L-rhamnose mutarotase is a small enzyme that interconverts two forms of a sugar, and the binder here is an antibody Fv aimed at one face of it. That face poses a mixed chemical problem. A helix offers polar N60, N63 and N76, charged R64 and small, greasy L66 and A67. Beside it runs a loop where Y83, P85, I87 and P89 sit among acids and exposed backbone. A binder has to cover the greasy parts without stranding the polar ones. Every structure and every effect described here is computed; nothing was measured in a laboratory. Residues are numbered sequentially along each chain, and the binder's are always marked heavy or light.

Target, L-rhamnose mutarotase: MERVAFRLKLRPGKKEEYKKMHDEIWPEMLAVLAEAKISNYTIWCSGDDLFGYYEVPDRNHSNRVLASSPVIARWNEVMANIYYPDIDPETGTVREMELMFKYNLTE

Starting antibody, heavy then light chain, which serves as the first reference: VH: QVQLVESGGGVVKPGGSLRVSCVVSGFKVDDFGMHWVRQAPGKGLEWVSSIDQFEGITNYAESVKGRFTISRDNAKNSLYLQMNSLRAEDTAVYYCAREGDTIFYPGLLLPWGQGTLVTVSS VL: QAVVTQPPSVSGAPGQRVIISCTGSGSNFLASNYVHWYQQLPGTAPKLLIYGNDNRLSGVPDRFSGSKSGTSASLAITGLQAEDEADYYCQSLDSNGNLVFGGGTKLTVL

The predicted pose of the binder on its target:
């Protein structure tokens, strides 16, 4: 089981809209998450910072599904006024976080 | 630190062949989409070729299709561009560039190498 | 086939505002795809400034901004400075998902 933790940014004043979009998430988005085999997906907010965590058996599979999905592309377009993945200027990627501790995790 | 270093540029006659290389460090060459972008002297940027991080699917600009082959060697952490049947218009600085995040912003190139000059003498 | 058009050159005096346009021709691919902007100083590789139409890369001065409407995108530079003199490229994807660059714009600071 691979574990992914990442950081995103809310646009100013958009926290409630972000929450609403996820509370009313498209059924098509849930289907994409299932196809990617994403589990235990949580997103947390502190100020304008968003912190995401999810688990996948195979990151190459999940990244392929997400990168090639028209549903994800449409979701990202709709969400562009609400948040953005503050791209790391050193790496060109979403800012990922290192796992520093785990307890009682299954393999 | 993330780094891309091109090499193998030089002078070649029309109809000749040349291979340029890009050695990467700070990441695995097969974890990201990789691209070649060229710039003729005094001209703009032109995308040349790409190889994706998944099945290694390749794409080519129409101007080089059938003549150029992109490939990678994961053990040497290197990207290659084999250029055959070279023409005067292929004279350019060839940049190696890595695709950044492909989920949110497809086609984003960061970082870039410094480039290697290929001159096709006429 | 897909062509992305930029003015060949623009100029401005220090402290002024300039706009560099980026327009797709013959297709709606700019309407459906993100536009990224690169700065290229003489003798160097391109450097990313703006990604996803309007997101400034961390470390880029806030006098650089991007926007997109339909098949047209713009890079605006306010408070123009001598070090802004460079070539600027917009970049997107064509209808086949391949990368396409604009022709580039030479910015001269007078």
């Amino acid at each position: 089981m691979e574990r992914v933790a990442f950081r995103l940014k809310l646009r100013p004043g958009k926290k409630e809209e972000y929450k609403k979009m996820h509370d009313e998430i498209w059924p098509e988005m849930l289907a994409v998450l299932a196809e990617a085999k994403i589990s235990n997906y949580t997103i947390w907010c502190s100020g304008d910072d968003l912190f995401g965590y999810y688990e996948v058996p195979d990151r190459n599979h999940s990244n392929r599904v997400l990168a090639s999905s028209p549903v994800i592309a449409r979701w990202n377009e709709v969400m562009a006024n609400i948040y953005y993945p503050d791209i790391d200027p050193e790496t060109g990627t979403v800012r990922e976080m290192e796992l520093m501790f785990k307890y009682n995790l299954t393999e | 630190q993330v780094q891309l270093v091109e090499s193998g540029g030089g002078v070649v006659k029309p109809g000749g062949s040349l291979r340029v290389s890009c050695v990467v460090s700070g990441f695995k060459v097969d974890d990201f989409g990789m691209h070649w972008v060229r710039q003729a002297p005094g001209k703009g940027l032109e995308w040349v070729s790409s190889i994706d991080q998944f099945e290694g699917i390749t794409n080519y600009a129409e101007s080089v299709k059938g003549r150029f082959t992109i490939s990678r060697d994961n053990a040497k952490n290197s990207l290659y561009l084999q250029m055959n049947s070279l023409r005067a218009e292929d004279t350019a600085v060839y940049y190696c560039a890595r695709e950044g995040d492909t989920i949110f912003y497809p086609g984003l190139l960061l970082p870039w190498g410094q480039g290697t000059l290929v001159t096709v003498s006429s | 086939q897909a062509v992305v058009t930029q003015p060949p050159s623009v100029s401005g005096a220090p402290g002024q505002r300039v706009i560099i346009s980026c327009t797709g021709s013959g297709s709606n691919f700019l309407a459906s795809n993100y536009v990224h902007w690169y700065q290229q100083l003489p003798g160097t590789a391109p450097k990313l400034l703006i990604y996803g139409n309007d997101n400034r890369l961390s470390g880029v001065p806030d006098r650089f901004s991007g926007s997109k409407s339909g098949t047209s995108a713009s890079l605006a530079i306010t408070g123009l400075q001598a070090e802004d003199e460079a070539d600027y490229y917009c970049q997107s994807l064509d209808s086949n998902g391949n990368l396409v660059f604009g022709g580039g714009t030479k910015l001269t600071v007078l």

Problem: Can small changes of shape and polarity improve the heavy chain? The mutant is heavy F54Y/D101N/T102R/L110I, with F54 in CDR-H2 and the rest in CDR-H3.

Solution: Predicted affinity is lower, so the reference stays. Heavy Y54 still packs on target N63 and R64, as F54 does, and N101 keeps its backbone bond to G92. Heavy I110 holds P89 but loses G92, and light L57 lets go of I87. This thinner packing may be part of the cost, though four mutations share it.

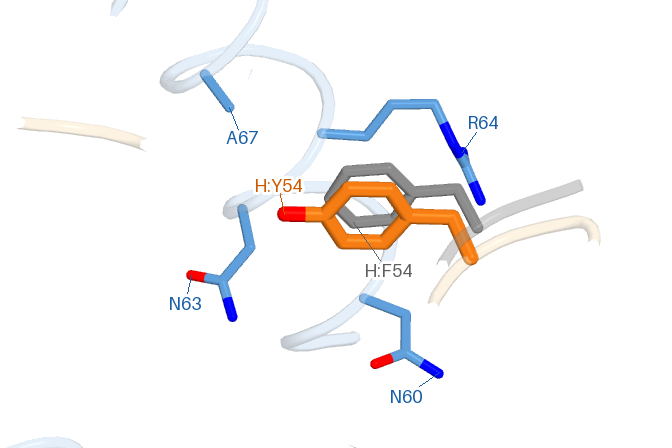
Heavy F54Y near target N60, N63, R64 and A67, with the old side chain in gray, the new one in orange and the target's residues in blue. Only one of the repeated predictions is pictured each time, with dashes for its possible hydrogen bonds; the text goes by what most predictions agree on, which may be fewer bonds.

Problem: What if an acid in CDR-H2 becomes neutral while CDR-H3 turns greasier and more aromatic? The mutant is heavy E55Q/D101V/I103Y with light Y34L, in CDR-L1.

Solution: The model again gives a lower predicted affinity than the reference, which is kept. Heavy E55 forms a salt bridge with target R64; neutral Q55 cannot, and makes no lasting contact. Heavy V101 packs on T93 but loses the backbone bond to G92. Heavy Y103 retains I103's packing on L66 and A67 and its backbone bond to N76. Which loss matters most is left open.

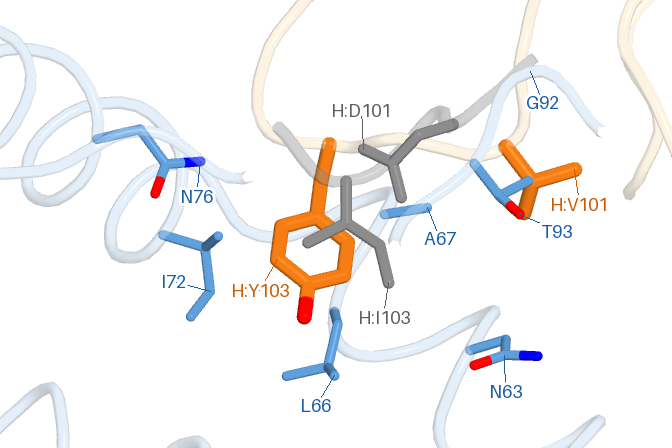
Heavy I103Y and D101V near target N63, L66, A67, I72, N76, G92 and T93.

Problem: Does an aromatic ring suit heavy position 103, in CDR-H3, and does light Y51, a framework residue, need its hydroxyl? The mutant is heavy I103F with light Y51F.

Solution: Predicted affinity is much lower, and the reference holds. In it, heavy I103 packs on target L66 and A67, while the light Y51 side chain packs on I87 and hydrogen-bonds to its backbone. F51 has no hydroxyl for that bond, a plausible part of the loss. The mutant's pose is too uncertain to show more.

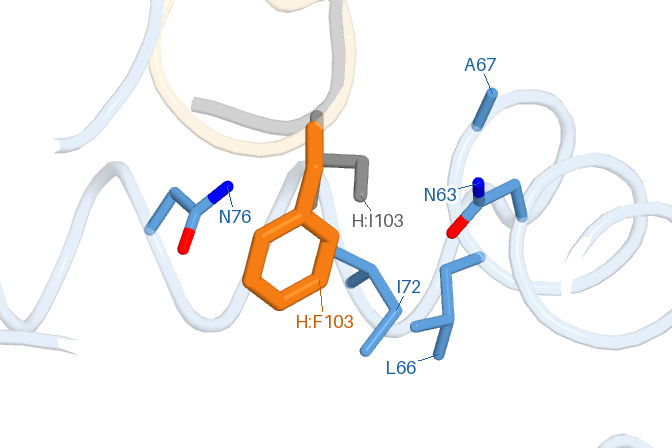
Heavy I103F near target N63, L66, A67, I72 and N76.

Problem: Can aliphatic side chains do the work of the CDR-H3 tip? The mutant is heavy I103L/F104L/P111R with light L57I, in CDR-L2.

Solution: No: predicted affinity falls far below that of the unchanged reference. There, heavy F104 packs on target N76, Y83, P85 and V94, and light L57 on I87 and P89. Leucine lacks F104's aromatic face, which may hurt beside Y83 and P85. The mutant's contacts cannot be read with confidence, so the four mutations can't be told apart.

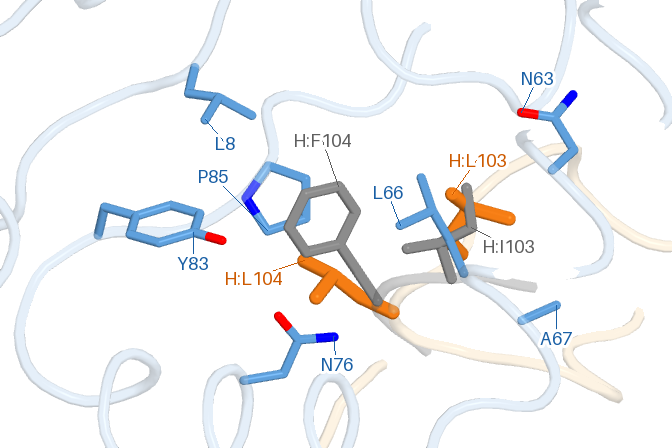
Heavy I103L and F104L near target L8, N63, L66, A67, N76, Y83 and P85.

Problem: Could added acids exploit the target's arginines? The mutant is heavy F54D/G100I/T102S with light S58D, in CDR-L2.

Solution: Predicted affinity is lower, and the reference is retained. The charges do find partners: heavy D54 forms a salt bridge with target R64, and light D58 one with R95. Heavy I100 also packs on I87, G92 and T93. But heavy F104 loses N76 and Y83, and D101 loses its backbone bond to G92. The new charge pairs seem not to repay the lost packing.

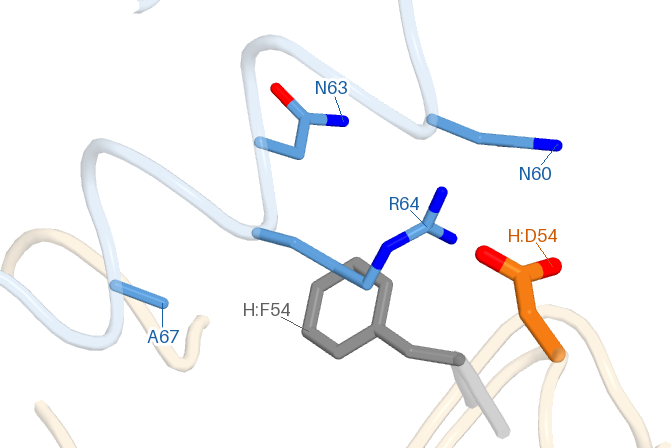
Heavy F54D near target N60, N63, R64 and A67.

Problem: How much do two charged heavy residues contribute? The mutant is heavy E55L/R98V, in CDR-H2 and CDR-H3.

Solution: Predicted affinity is about the same, so the reference is not replaced. That is surprising on paper, since E55's salt bridge with target R64 and the R98 side chain's hydrogen bond to the T91 backbone both vanish, as does D101's backbone bond to G92. Heavy F54 gains packing on A67, heavy P111 on T91 and light N55 on Y84, which may offset the losses.

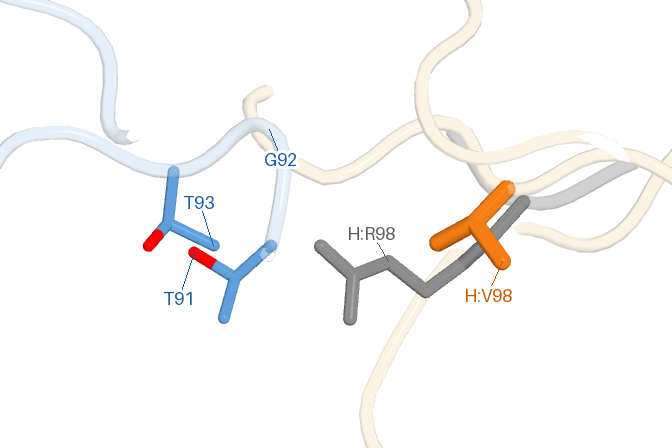
Heavy R98V near target T91, G92 and T93.

Problem: Will the site accept more polarity in the heavy loops and a plain aliphatic at light 51? The mutant is heavy F54N/G100K/I103L with light Y51I.

Solution: Predicted affinity is much lower, and the reference stands. Heavy N54 gives up an aromatic ring that packs on target N63 and R64, and light I51 cannot make Y51's hydrogen bond to the I87 backbone. Either could contribute, but with no trustworthy pose for the mutant, its contacts can't settle the matter.

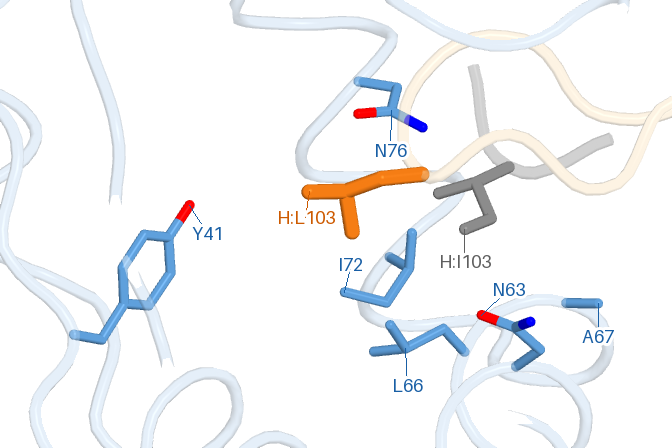
Heavy I103L near target Y41, N63, L66, A67, I72 and N76.

Problem: Can heavy E55 be shortened and heavy Y105, in CDR-H3, lose its hydroxyl? The mutant is heavy E55D/Y105F.

Solution: Predicted affinity is lower, leaving the reference in place. The contacts do not explain it: D55 keeps the salt bridge with target R64, and F105 still packs on P85 and I87. The missing hydroxyl is one suspect, though the model shows it making no bond to the target.

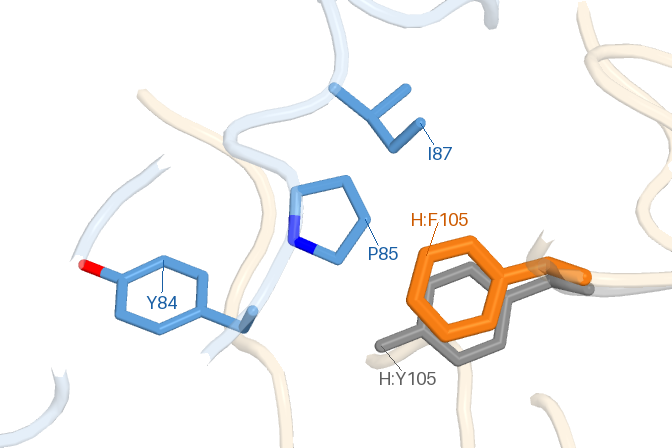
Heavy Y105F near target Y84, P85 and I87.

Problem: Do smaller side chains fit the greasy patches better? The mutant is heavy F32L/I103V/L110G, with F32 in CDR-H1, and light L57A.

Solution: They do not; predicted affinity is much lower than the reference's. Heavy L32 only grazes target T93, V103 loses L66, G110 no longer packs on P89 or G92, and light A57 gives up I87. Heavy F104 and light S58 lose contacts too. Smaller side chains cover less surface, which probably explains the drop, though not which mutation dominates.

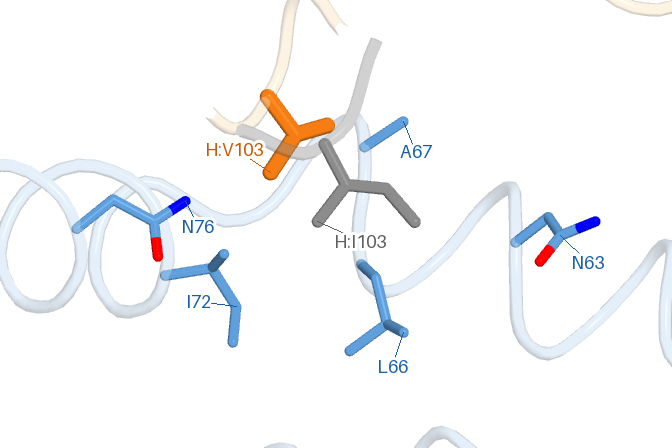
Heavy I103V near target N63, L66, A67, I72 and N76.

Problem: Can mutations at the interface's edge matter? The mutant is heavy K28T, in CDR-H1, with light A31P/S32R, in CDR-L1, and light D54N, in CDR-L2.

Solution: Predicted affinity is higher, and this mutant becomes the new reference. The contacts say little about why. Heavy 28 and light 31 make no lasting contact before or after, and light 54 merely brushes target R11 either way. Light R32 newly packs on R74, but the two like charges should repel, so the gain remains unexplained.

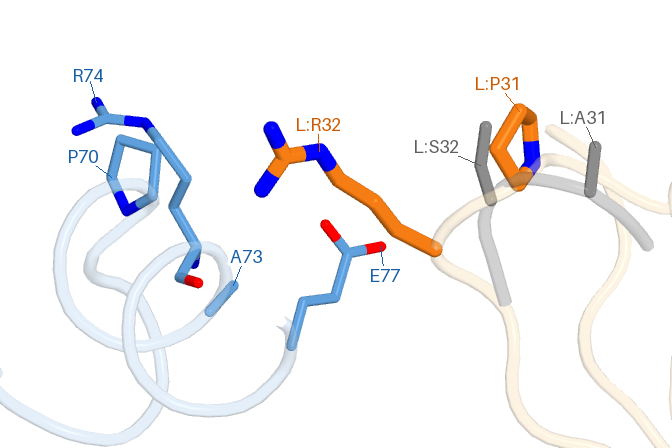
Light S32R and A31P near target P70, A73, R74 and E77.

Problem: On this new reference, can flexible side chains replace greasy anchors? The mutant is heavy F54M with light L57R.

Solution: Predicted affinity is much lower, so the reference is unchanged. Heavy F54 packs on target N63 and R64, and light L57 on I87 and P89. A charged arginine is a poor match for that greasy pair, a likely contributor. The mutant's own placement is unclear, and M54 cannot be judged separately.

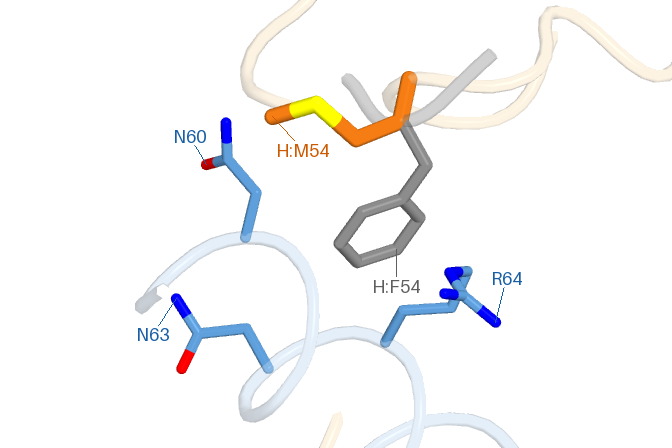
Heavy F54M near target N60, N63 and R64.

Problem: What do a hydroxyl at heavy 32 and fresh polarity in CDR-H3 do, alongside two light-chain swaps? The mutant is heavy F32Y/G100N with light Y51N/S58I.

Solution: The result is a much lower predicted affinity, and the reference remains. Heavy F32 packs on target T93, light S58 on P89, and light Y51 on I87 while bonding to its backbone. Asparagine at light 51 offers no ring to cover I87, which may count against it. The model is unsure how this mutant sits, so the blame stays shared.

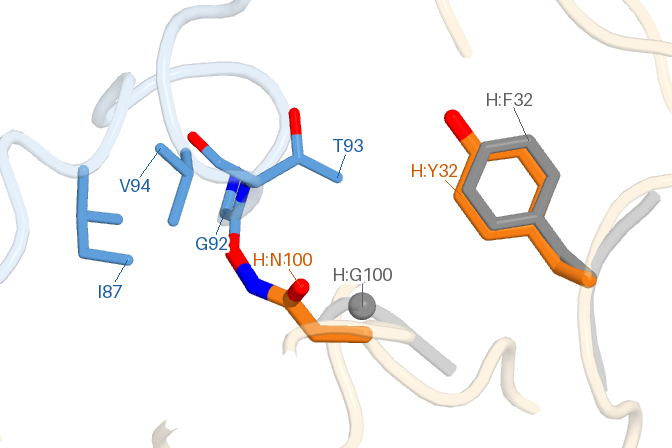
Heavy G100N and F32Y near target I87, G92, T93 and V94.

Problem: Can heavy 54 work as an acid while heavy 105 becomes purely aliphatic? The mutant is heavy F54E/Y105L.

Solution: Predicted affinity is much lower; the reference is kept. Heavy E54 hydrogen-bonds to target N60 but abandons F54's packing on N63 and R64. Heavy L105 packs on P85 and I87, so contact alone does not condemn it. Heavy F104 also loses N76. Trading a broad aromatic ring for a charged chain looks like a poor exchange here.

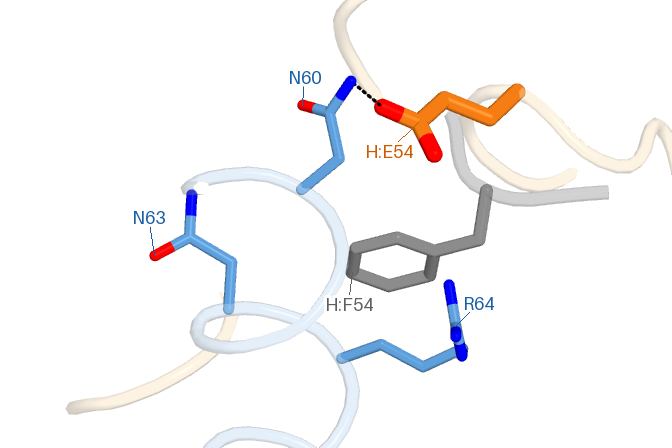
Heavy F54E near target N60, N63 and R64.

Problem: Can a small polar residue replace heavy L110, and a large aromatic replace light R32? The mutant is heavy L110T with light R32W.

Solution: Predicted affinity is again much lower than the reference's. Heavy T110 only skims target P89 and G92, where L110 packs firmly, and light W32 leaves R74 to brush E77. Two new hydrogen bonds, from heavy R98 to the E90 backbone and from light Y34 to the N76 backbone, do not rescue it. Lost greasy cover at 110 is a reasonable suspect.

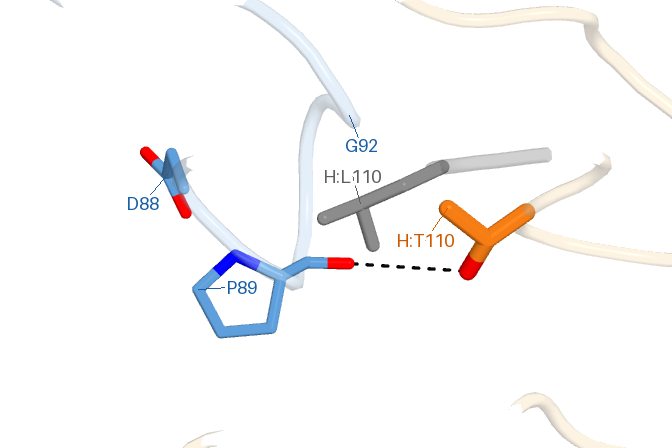
Heavy L110T near target D88, P89 and G92.

Problem: What if heavy 55 keeps its charge on a shorter chain while heavy 102, in CDR-H3, turns greasy? The mutant is heavy E55D/T102I.

Solution: Predicted affinity is higher, making this mutant the reference. In the previous one, E55 only grazes target R64; D55 forms a salt bridge with it. I102 packs on A67, which T102 hardly meets, and light Y51 adds a hydrogen bond to the P85 backbone. Opposite charges on one side and greasy contact on the other plausibly both help, but they are not separated.

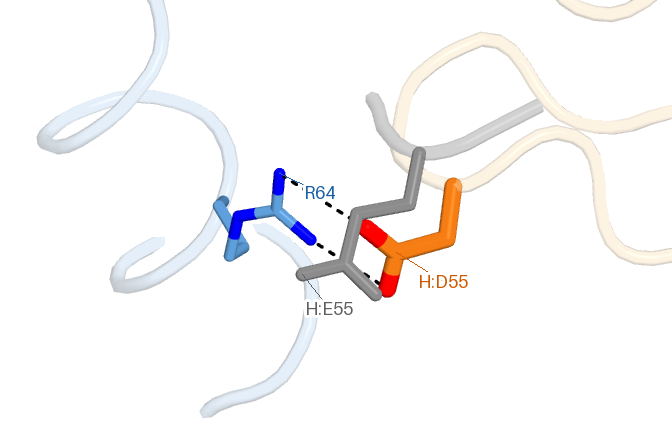
Heavy E55D near target R64.

Problem: Can bulk and charge be redistributed across both chains? The mutant is heavy D55L/Y105V with light Y51W/N55E.

Solution: Predicted affinity is much lower, and the reference survives. Light E55 does form a salt bridge with target R11, but heavy L55 loses the one with R64. Light W51 packs on P85 and I87 yet drops both of Y51's backbone hydrogen bonds, and heavy V105 loses P85. One gained charge pair probably cannot cover so many losses.

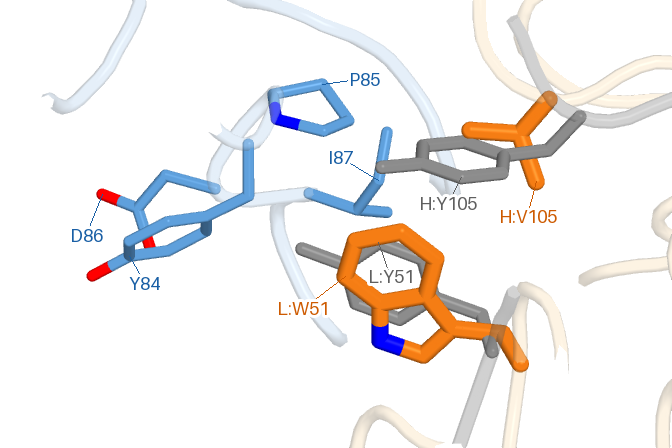
Light Y51W and heavy Y105V near target Y84, P85, D86 and I87.

Problem: Is bigger better at heavy 102, and do the edge positions tolerate their original residues? The mutant is heavy T28K/I102W with light P31A/R32S.

Solution: Predicted affinity is lower, so the reference stays. Heavy W102 packs on target N63 as well as A67, but its neighbor I103 loses A67, and light Y51 loses its bond to the P85 backbone. The large ring may crowd I103, though the three reversions could equally carry the cost.

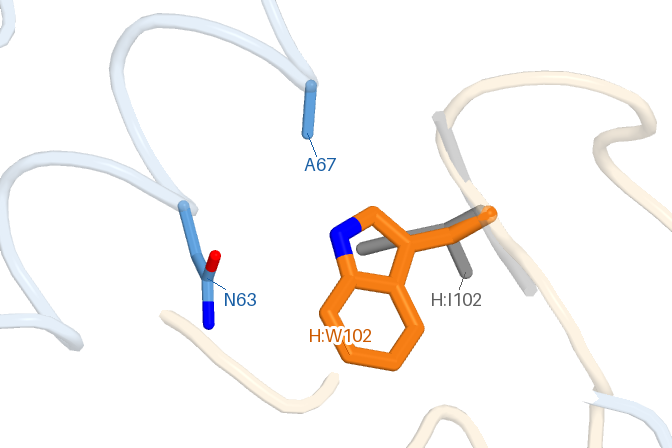
Heavy I102W near target N63 and A67.

Problem: Can the end of CDR-H3 reach for more of the loop? The mutant is heavy L108I/P111R.

Solution: Predicted affinity is lower than the reference's. The R111 side chain gains a hydrogen bond to the target E90 backbone, but I108 loses its faint touch on I87 and G92. Heavy Y105 also gives up I87, and light Y51 its bond to P85. The new bond seems not to compensate.

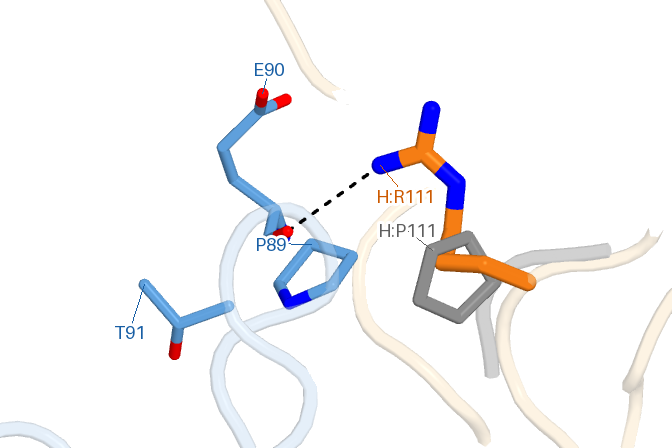
Heavy P111R near target P89, E90 and T91.

The best design is therefore the reference carrying heavy K28T/E55D/T102I and light A31P/S32R/D54N. Its predicted affinity is much higher than the starting antibody's.

Final antibody, heavy then light chain: VH: QVQLVESGGGVVKPGGSLRVSCVVSGFTVDDFGMHWVRQAPGKGLEWVSSIDQFDGITNYAESVKGRFTISRDNAKNSLYLQMNSLRAEDTAVYYCAREGDIIFYPGLLLPWGQGTLVTVSS VL: QAVVTQPPSVSGAPGQRVIISCTGSGSNFLPRNYVHWYQQLPGTAPKLLIYGNNNRLSGVPDRFSGSKSGTSASLAITGLQAEDEADYYCQSLDSNGNLVFGGGTKLTVL

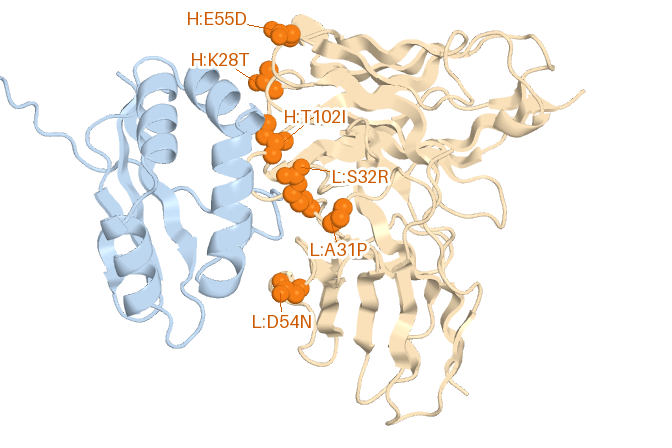
The whole final complex, with the target in pale blue, the binder in pale orange and the side chains that differ from the start as orange spheres.

What does this target want from a binder? Over the helix, the predictions favor an aromatic F at heavy 54; Y, D, N, E and M all appear in lower-ranked mutants. Isoleucine is favored at heavy 103, against L66 and A67, over F, Y, L and V, and also at 102, against A67. An acid at heavy 55 suits R64, with D in the best design, but it is not strictly essential, since one mutant with L there held level.

Over the loop, they favor aromatics at heavy 104 and 105, leucine at heavy 110 and light 57, and tyrosine at light 51, which pairs a ring with a hydrogen-bonding hydroxyl. Avoid shrinking these greasy anchors or swapping them for charge: new salt bridges and hydrogen bonds repeatedly failed to make up for lost packing. Most of these mutations were tested together, so each preference is a lead rather than a proven rule, and the benefit of the edge mutations still lacks an explanation.